Interviewer: The target is a plasmid stabilization protein from unclassified Bacteroidota, possibly one domain of it: MAKQLTVRWTEQALDSFEDMALQLIENWNYKIAQDFDNDVQELIERLENNAKLCPPSKVKKLRKCVFHKNASLIYRVKSSTIELITFIDNRSNHHF

The starting design is a 64-residue minibinder: SEEIIRALERRKGKMMATFEKVAQRKKRQNGGDYLTDDQKEELAKAAELFATRLKRAIEVELAQ

Co-folded model of the target and the binder:
């Protein structure tokens, strides 16, 4: 029996998504931002069906999905939910 | 979860302010107080995209 987990957006995940999408709109155009959003939506759907899709990050209990040329998602698996923690720029100095 | 829902709704206001800043930047790039039809459409689509994400986040919290 397959079991889907509920995905929850933290405030930081919404913040970072908005920042990245707005940067794409400003520097390029909406089509590029829409493609980014589509990639995020596809990733979320895959995570709902396989919470351990992406490998663990350097930070304990967090997982890192490199899903876009310039972006990764940091998420956490809880008992009944997948918690989206933040999107990060792959070129930034981060500890994940 | 009431704290989480309030935080998400507060972000709606912050998101609107951010779109105003983007619009003003585009007007400066155009050299005048106007947006092209394409720029207006792009900003409207972007606003709908962000609103959809915020709405879904709130709906998940309400379903708990």
């Amino acid at each position: 029996m397959a079991k889907q987990l509920t995905v929850r957006w933290t405030e930081q995940a919404l913040d970072s998504f908005e920042d990245m999408a707005l940067q794409l709109i400003e520097n390029w155009n909406y089509k590029i931002a829409q493609d980014f959003d589509n990639d995020v939506q596809e990733l979320i759907e895959r995570l709902e069906n396989n919470a351990k899709l992406c490998p663990p990050s350097k930070v304990k209990k967090l997982r890192k999905c490199v899903f876009h040329k310039n972006a990764s998602l940091i998420y956490r698996v809880k008992s009944s939910t997948i918690e989206l923690i933040t999107f990060i720029d792959n070129r930034s100095n981060h500890h994940f | 979860s009431e704290e989480i829902i309030r935080a998400l709704e507060r972000r709606k206001g912050k998101m609107m302010a951010t779109f105003e800043k983007v619009a003003q930047r585009k007007k400066r790039q155009n050299g005048g107080d106007y947006l092209t039809d394409d720029q207006k459409e792009e900003l409207a689509k972007a606003a709908e995209l962000f609103a959809t994400r915020l709405k879904r986040a709130i709906e998940v919290e309400l379903a708990q």

How does it sit?

Designer: Every structure and outcome here is computed, not measured. Two binder helices lie against the target. The first offers arginines and a lysine to the target's acidic Glu11, Asp15, Glu18 and Glu26. The second covers target Trp9, Phe17, Leu22 and Tyr30.

Interviewer: What do the binder mutations K45D and Q64D do?

Designer: Lys45 rests on target Tyr30, and the terminal Gln64 on target Arg8. The pair is predicted to be neutral, so the start remains the current lead. Asp45 keeps its contact and Asp64 forms a salt bridge with Arg8, to no evident advantage.

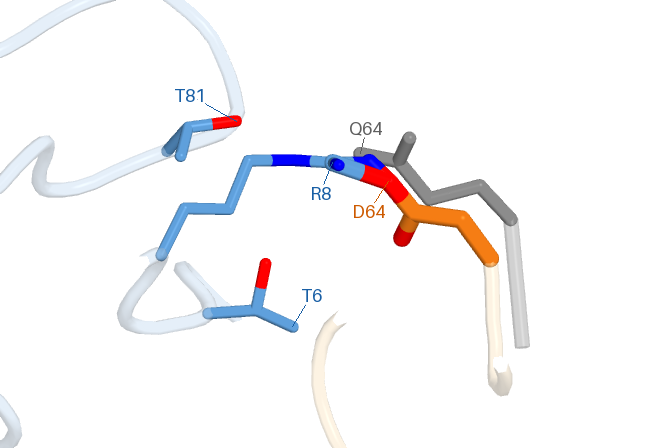
Q64D near target Thr6, Arg8 and Thr81, with the old side chain gray, the new orange and target residues blue. Only one of the repeated predictions is pictured each time, with dashes for its possible hydrogen bonds; some don't hold up in repeat predictions, and the text doesn't count them.

Interviewer: And M15E with R53E?

Designer: Met15 grazes target Glu18, while Arg53 lies against target Trp9 and Phe17 and bonds to Asp37 and Gln41. The modelled interface deteriorates, and no reliable pose emerges. Both glutamates may be repelled by the acidic surface.

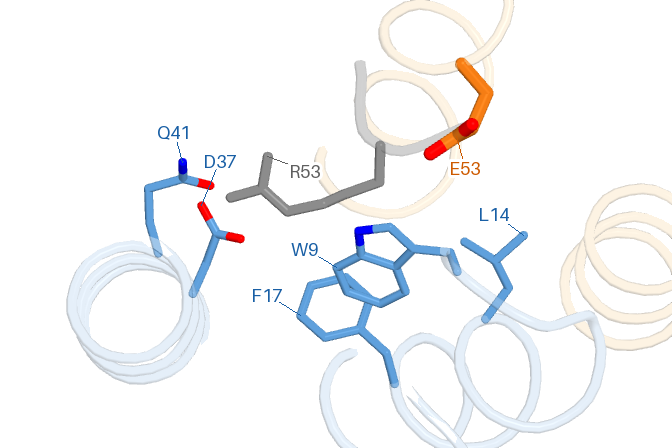
R53E laid onto the earlier pose, near target Trp9, Phe17, Asp37 and Gln41.

Interviewer: What about E42Q and F50K?

Designer: Glu42 touches target Asn29 and Tyr30, and Phe50 sits among target Phe17, Glu18, Ala21 and Leu22. This mutant is expected to reduce affinity. Its placement is uncertain, but burying a charge where the ring sat is a plausible cost.

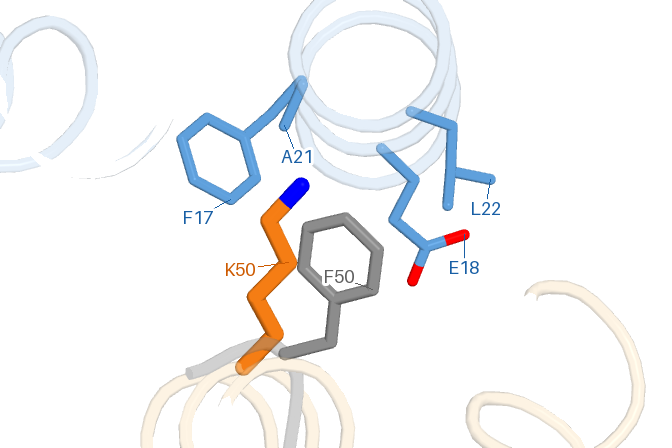
F50K laid onto the earlier pose, near target Phe17, Glu18, Ala21 and Leu22.

Interviewer: K45H on its own?

Designer: Replacing the lysine beside target Tyr30 is predicted to be harmless, without any gain. Histidine touches the same ring, suggesting that this contact doesn't require lysine.

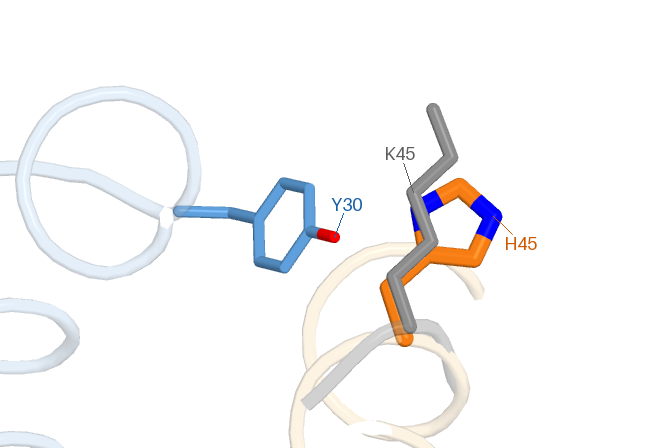
K45H beside target Tyr30.

Interviewer: How do V22G and F50V fare?

Designer: Val22 brushes target Leu22, and Phe50 spans the patch from there to Phe17. The mutant is inferior by the score and has no dependable pose. Valine may underfill the ring's space, and glycine may loosen the first helix.

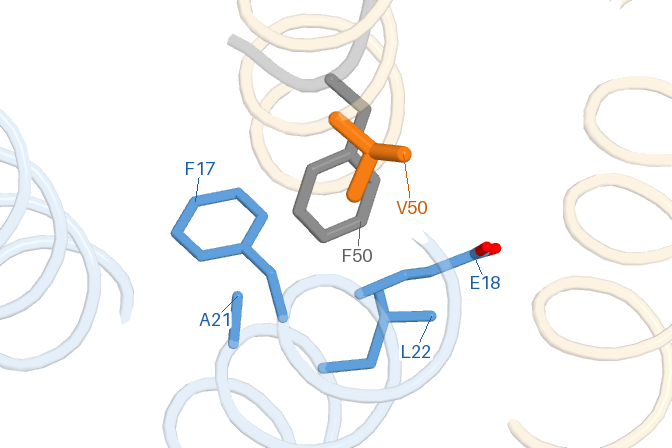
F50V with target Phe17, Glu18, Ala21 and Leu22.

Interviewer: And T18W with R25N?

Designer: Thr18 touches target Leu22, and Arg25 pairs with target Glu26. Together the mutations are predicted to be deleterious. No pose is trustworthy, so crowding by tryptophan and a lost salt bridge are only possible explanations.

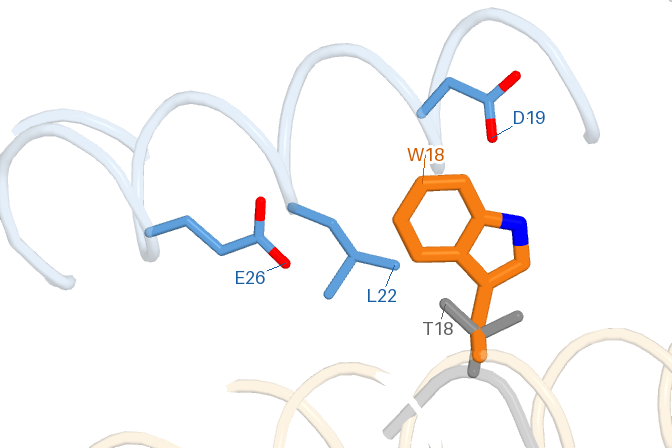
T18W with target Asp19, Leu22 and Glu26.

Interviewer: What happens with L49F and E61L?

Designer: On the second helix, Leu49 contacts target Phe17 and Asp37, and Glu61 pairs with target Arg8. The modelled interface improves greatly, making this the current lead. The binder shifts: Phe49 meets target Ile25, Ala33, Gln34 and Asp37, while Leu61 reaches target Leu14. Broader nonpolar contact probably helps, though neither mutation can be credited alone.

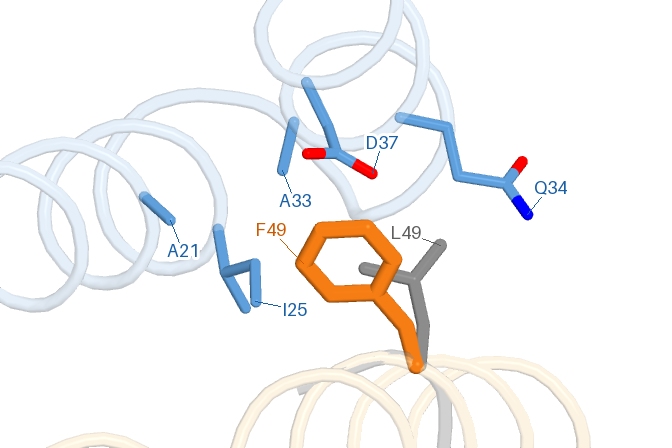
L49F near target Ile25, Ala33, Gln34 and Asp37, with the old binder laid onto the new pose.

Interviewer: From there, R11H and A46L?

Designer: Arg11 forms salt bridges with target Asp15 and Glu18, and Ala46 touches target Ile25. The pair is expected to enhance affinity and is carried forward. His11 lies against target Leu14 and hydrogen-bonds to Glu18, while Leu46 stays on Ile25. Binder Thr18 also gains contact with Ile25 and a hydrogen bond to target Glu26, so a closer fit may be responsible.

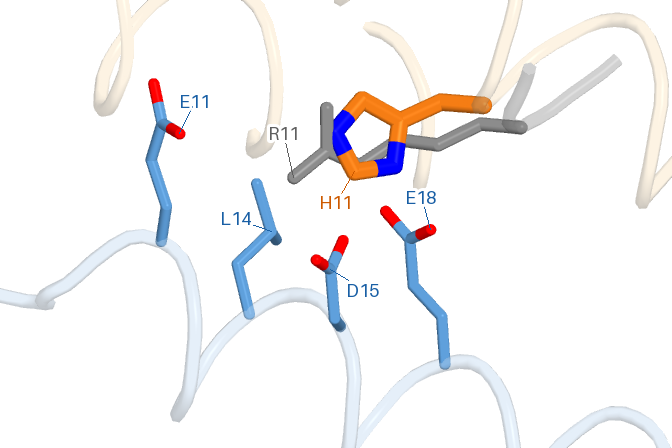
R11H with target Glu11, Leu14, Asp15 and Glu18.

Interviewer: What about T18S and K45Y?

Designer: Thr18 now nestles against target Leu22, Ile25 and Glu26, with Lys45 still on target Tyr30. The combination is predicted to be harmful. Ser18 keeps the hydrogen bond but loses the packing, while Tyr45 retains Tyr30. Threonine's missing methyl group is a likely cause, though the tyrosine could contribute.

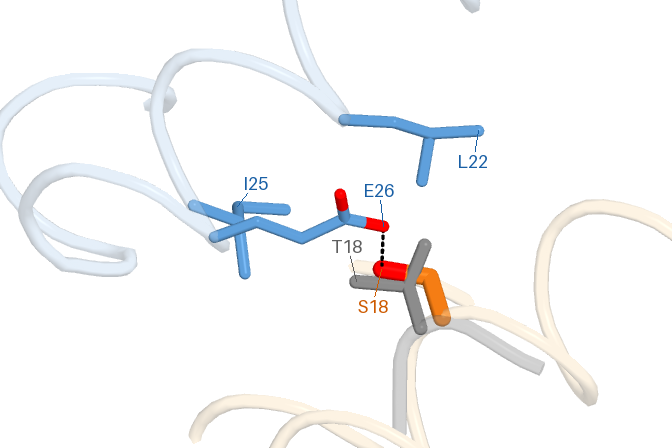
T18S with target Leu22, Ile25 and Glu26.

Interviewer: And R53L alone?

Designer: Arg53 lies on target Phe17 and pairs with Asp37. The mutant is superior by the score and becomes the current lead. Leu53 keeps Phe17, and binder Phe49 regains a contact with Asp37 that it had lost. Leucine probably suits this aromatic neighbor well enough to outweigh the salt bridge.

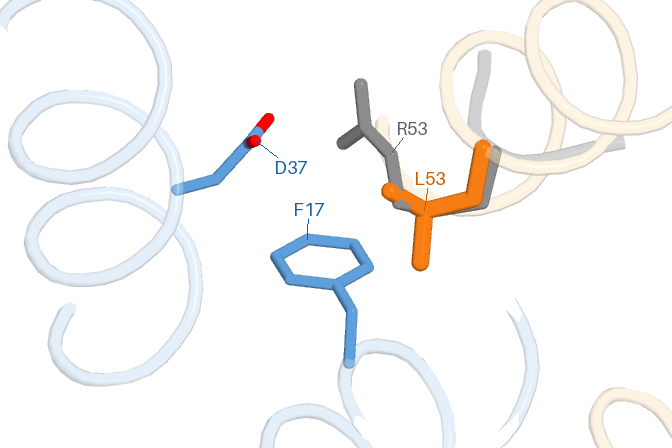
R53L with target Phe17 and Asp37.

Interviewer: What do K14R and K45L do?

Designer: Lys14 pairs with target Asp15, Glu18 and Asp19, and Lys45 touches target Tyr30. Predicted affinity stays about the same, so neither is kept. Arg14 trades Asp15 for contact with target Leu22, perhaps an even exchange, and Leu45 still meets Tyr30.

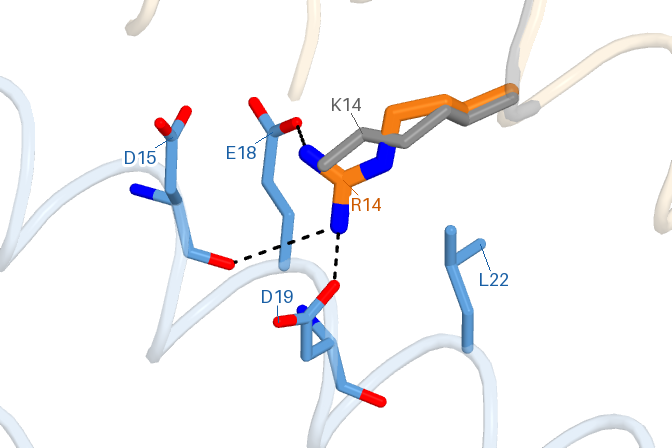
K14R with target Asp15, Glu18, Asp19 and Leu22.

Interviewer: V22M with R25K?

Designer: Val22 skims target Ile25, and Arg25 hydrogen-bonds to the backbone of target Glu26. The mutant is level with the current lead by the score. Met22 settles against both target residues while Lys25 nearly loses touch, so gain and loss may cancel.

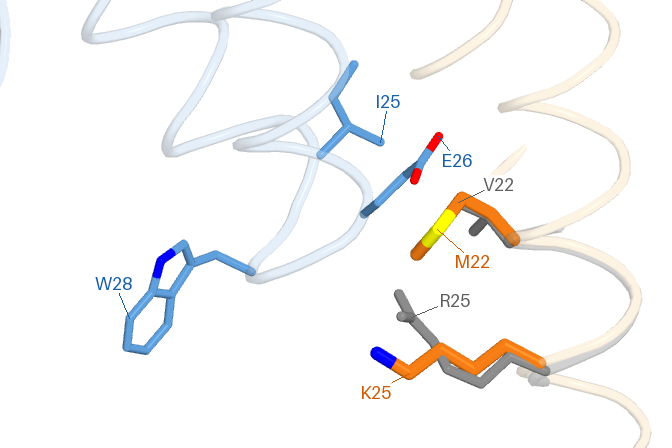
V22M and R25K with target Ile25, Glu26 and Trp28.

Interviewer: Suppose K14R comes with T18V?

Designer: Lys14 faces its acidic cluster, and Thr18 contacts target Leu22, Ile25 and Glu26. This pair is predicted to be neutral. Arg14 makes the same trade as before, and Val18 keeps the packing without the hydrogen bond. Set beside the serine mutant, that suggests threonine's branched shape matters more than its hydroxyl.

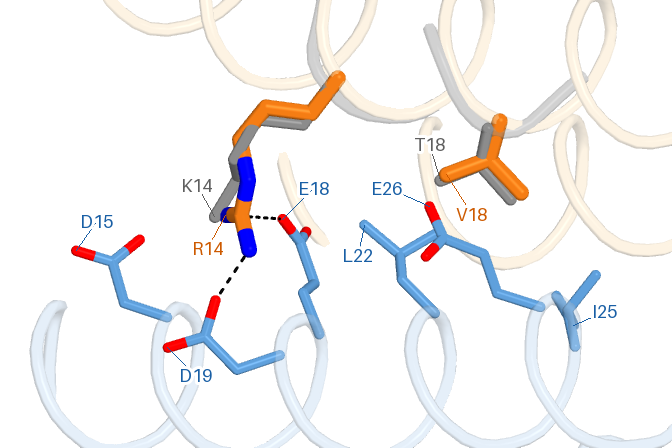
K14R and T18V with target Asp15, Glu18, Asp19, Leu22, Ile25 and Glu26.

Interviewer: How about L46K and R56Y?

Designer: Leu46 touches target Ile25 and Tyr30, while Arg56 rests on target Trp9 and pairs with Asp37. The modelled interface holds about steady. Lys46 still touches Ile25 and hydrogen-bonds to its backbone, and Tyr56 meets target Phe17 and hydrogen-bonds to Asp37. These gains may offset contacts lost by binder Thr18.

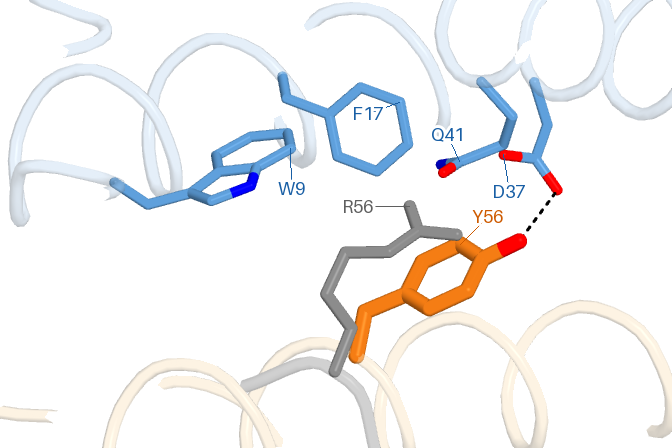
R56Y with target Trp9, Phe17, Asp37 and Gln41.

Interviewer: And K26Y with K45H?

Designer: Binder Lys26 has no lasting target contact, and Lys45 sits on target Tyr30. Little change in affinity is expected. Tyr26 finds no steady partner either, and His45 preserves the ring contact, which probably explains the tie.

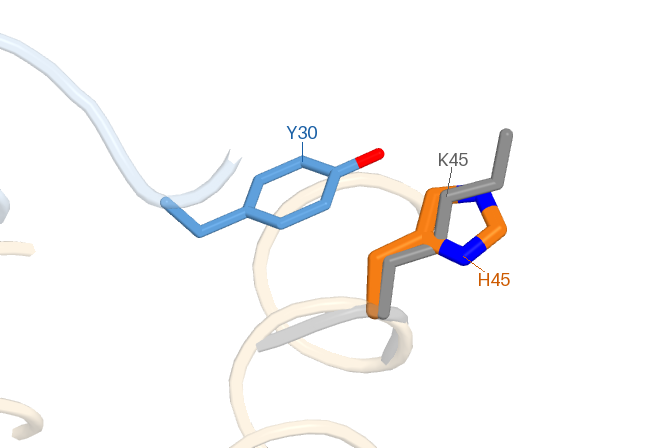
K45H next to target Tyr30.

Interviewer: What of H11R and F49L?

Designer: Both restore starting residues. His11 contacts target Leu14 and Glu18, and Phe49 covers target Ile25, Ala33, Gname34 and Asp37. The reversal is predicted to be neutral, and the current lead stands. Arg11 forms salt bridges with target Glu11, Asp15 and Glu18, while Leu49 makes only glancing contact. The bridges may compensate, but neither His11 nor Phe49 appears indispensable here.

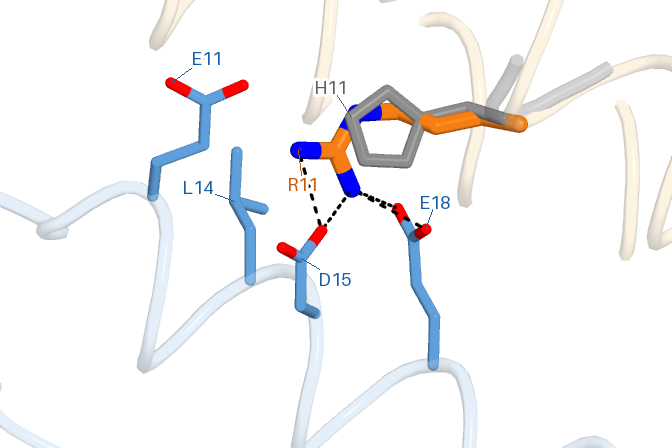
H11R with target Glu11, Leu14, Asp15 and Glu18.

Interviewer: Which design is best overall?

Designer: The one carrying R11H, A46L, L49F, R53L and E61L, far superior to the start by the score, with a confidently predicted interface: SEEIIRALERHKGKMMATFEKVAQRKKRQNGGDYLTDDQKEELAKLAEFFATLLKRAIEVLLAQ

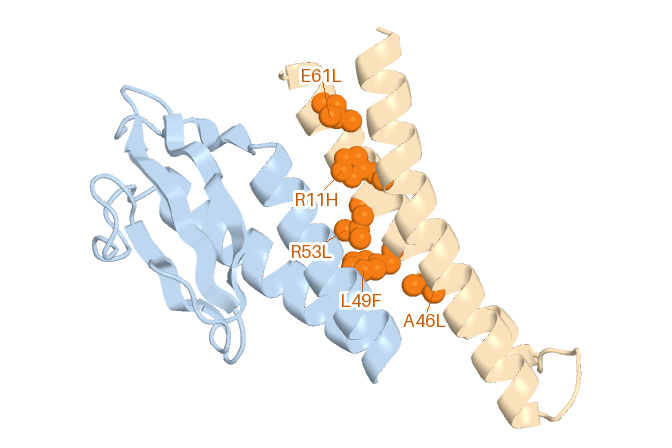
The final complex, with the target pale blue, the binder pale orange and side chains that differ from the start as orange spheres.

Interviewer: What does this target want from a binder?

Designer: The predictions favor a largely nonpolar face on the second helix: Leu46, Phe49 and Phe50 around target Ile25, Leu53 on target Phe17, and Ala57, Val60 and Leu61 toward target Trp9, Glu11 and Leu14. Of the retained mutations, only R53L shows its predicted benefit in isolation.

On the first helix, they favor positive or hydrogen-bonding side chains at binder positions 10, 11 and 14, facing target Asp15, Glu18 and Asp19, and a small branched residue at 18 against target Leu22. Binder position 45 accepts varied chemistry.

They disfavor acids at binder positions 15 and 53, lysine or valine in place of Phe50, and serine or tryptophan at 18, although each of those warnings comes from a double mutant.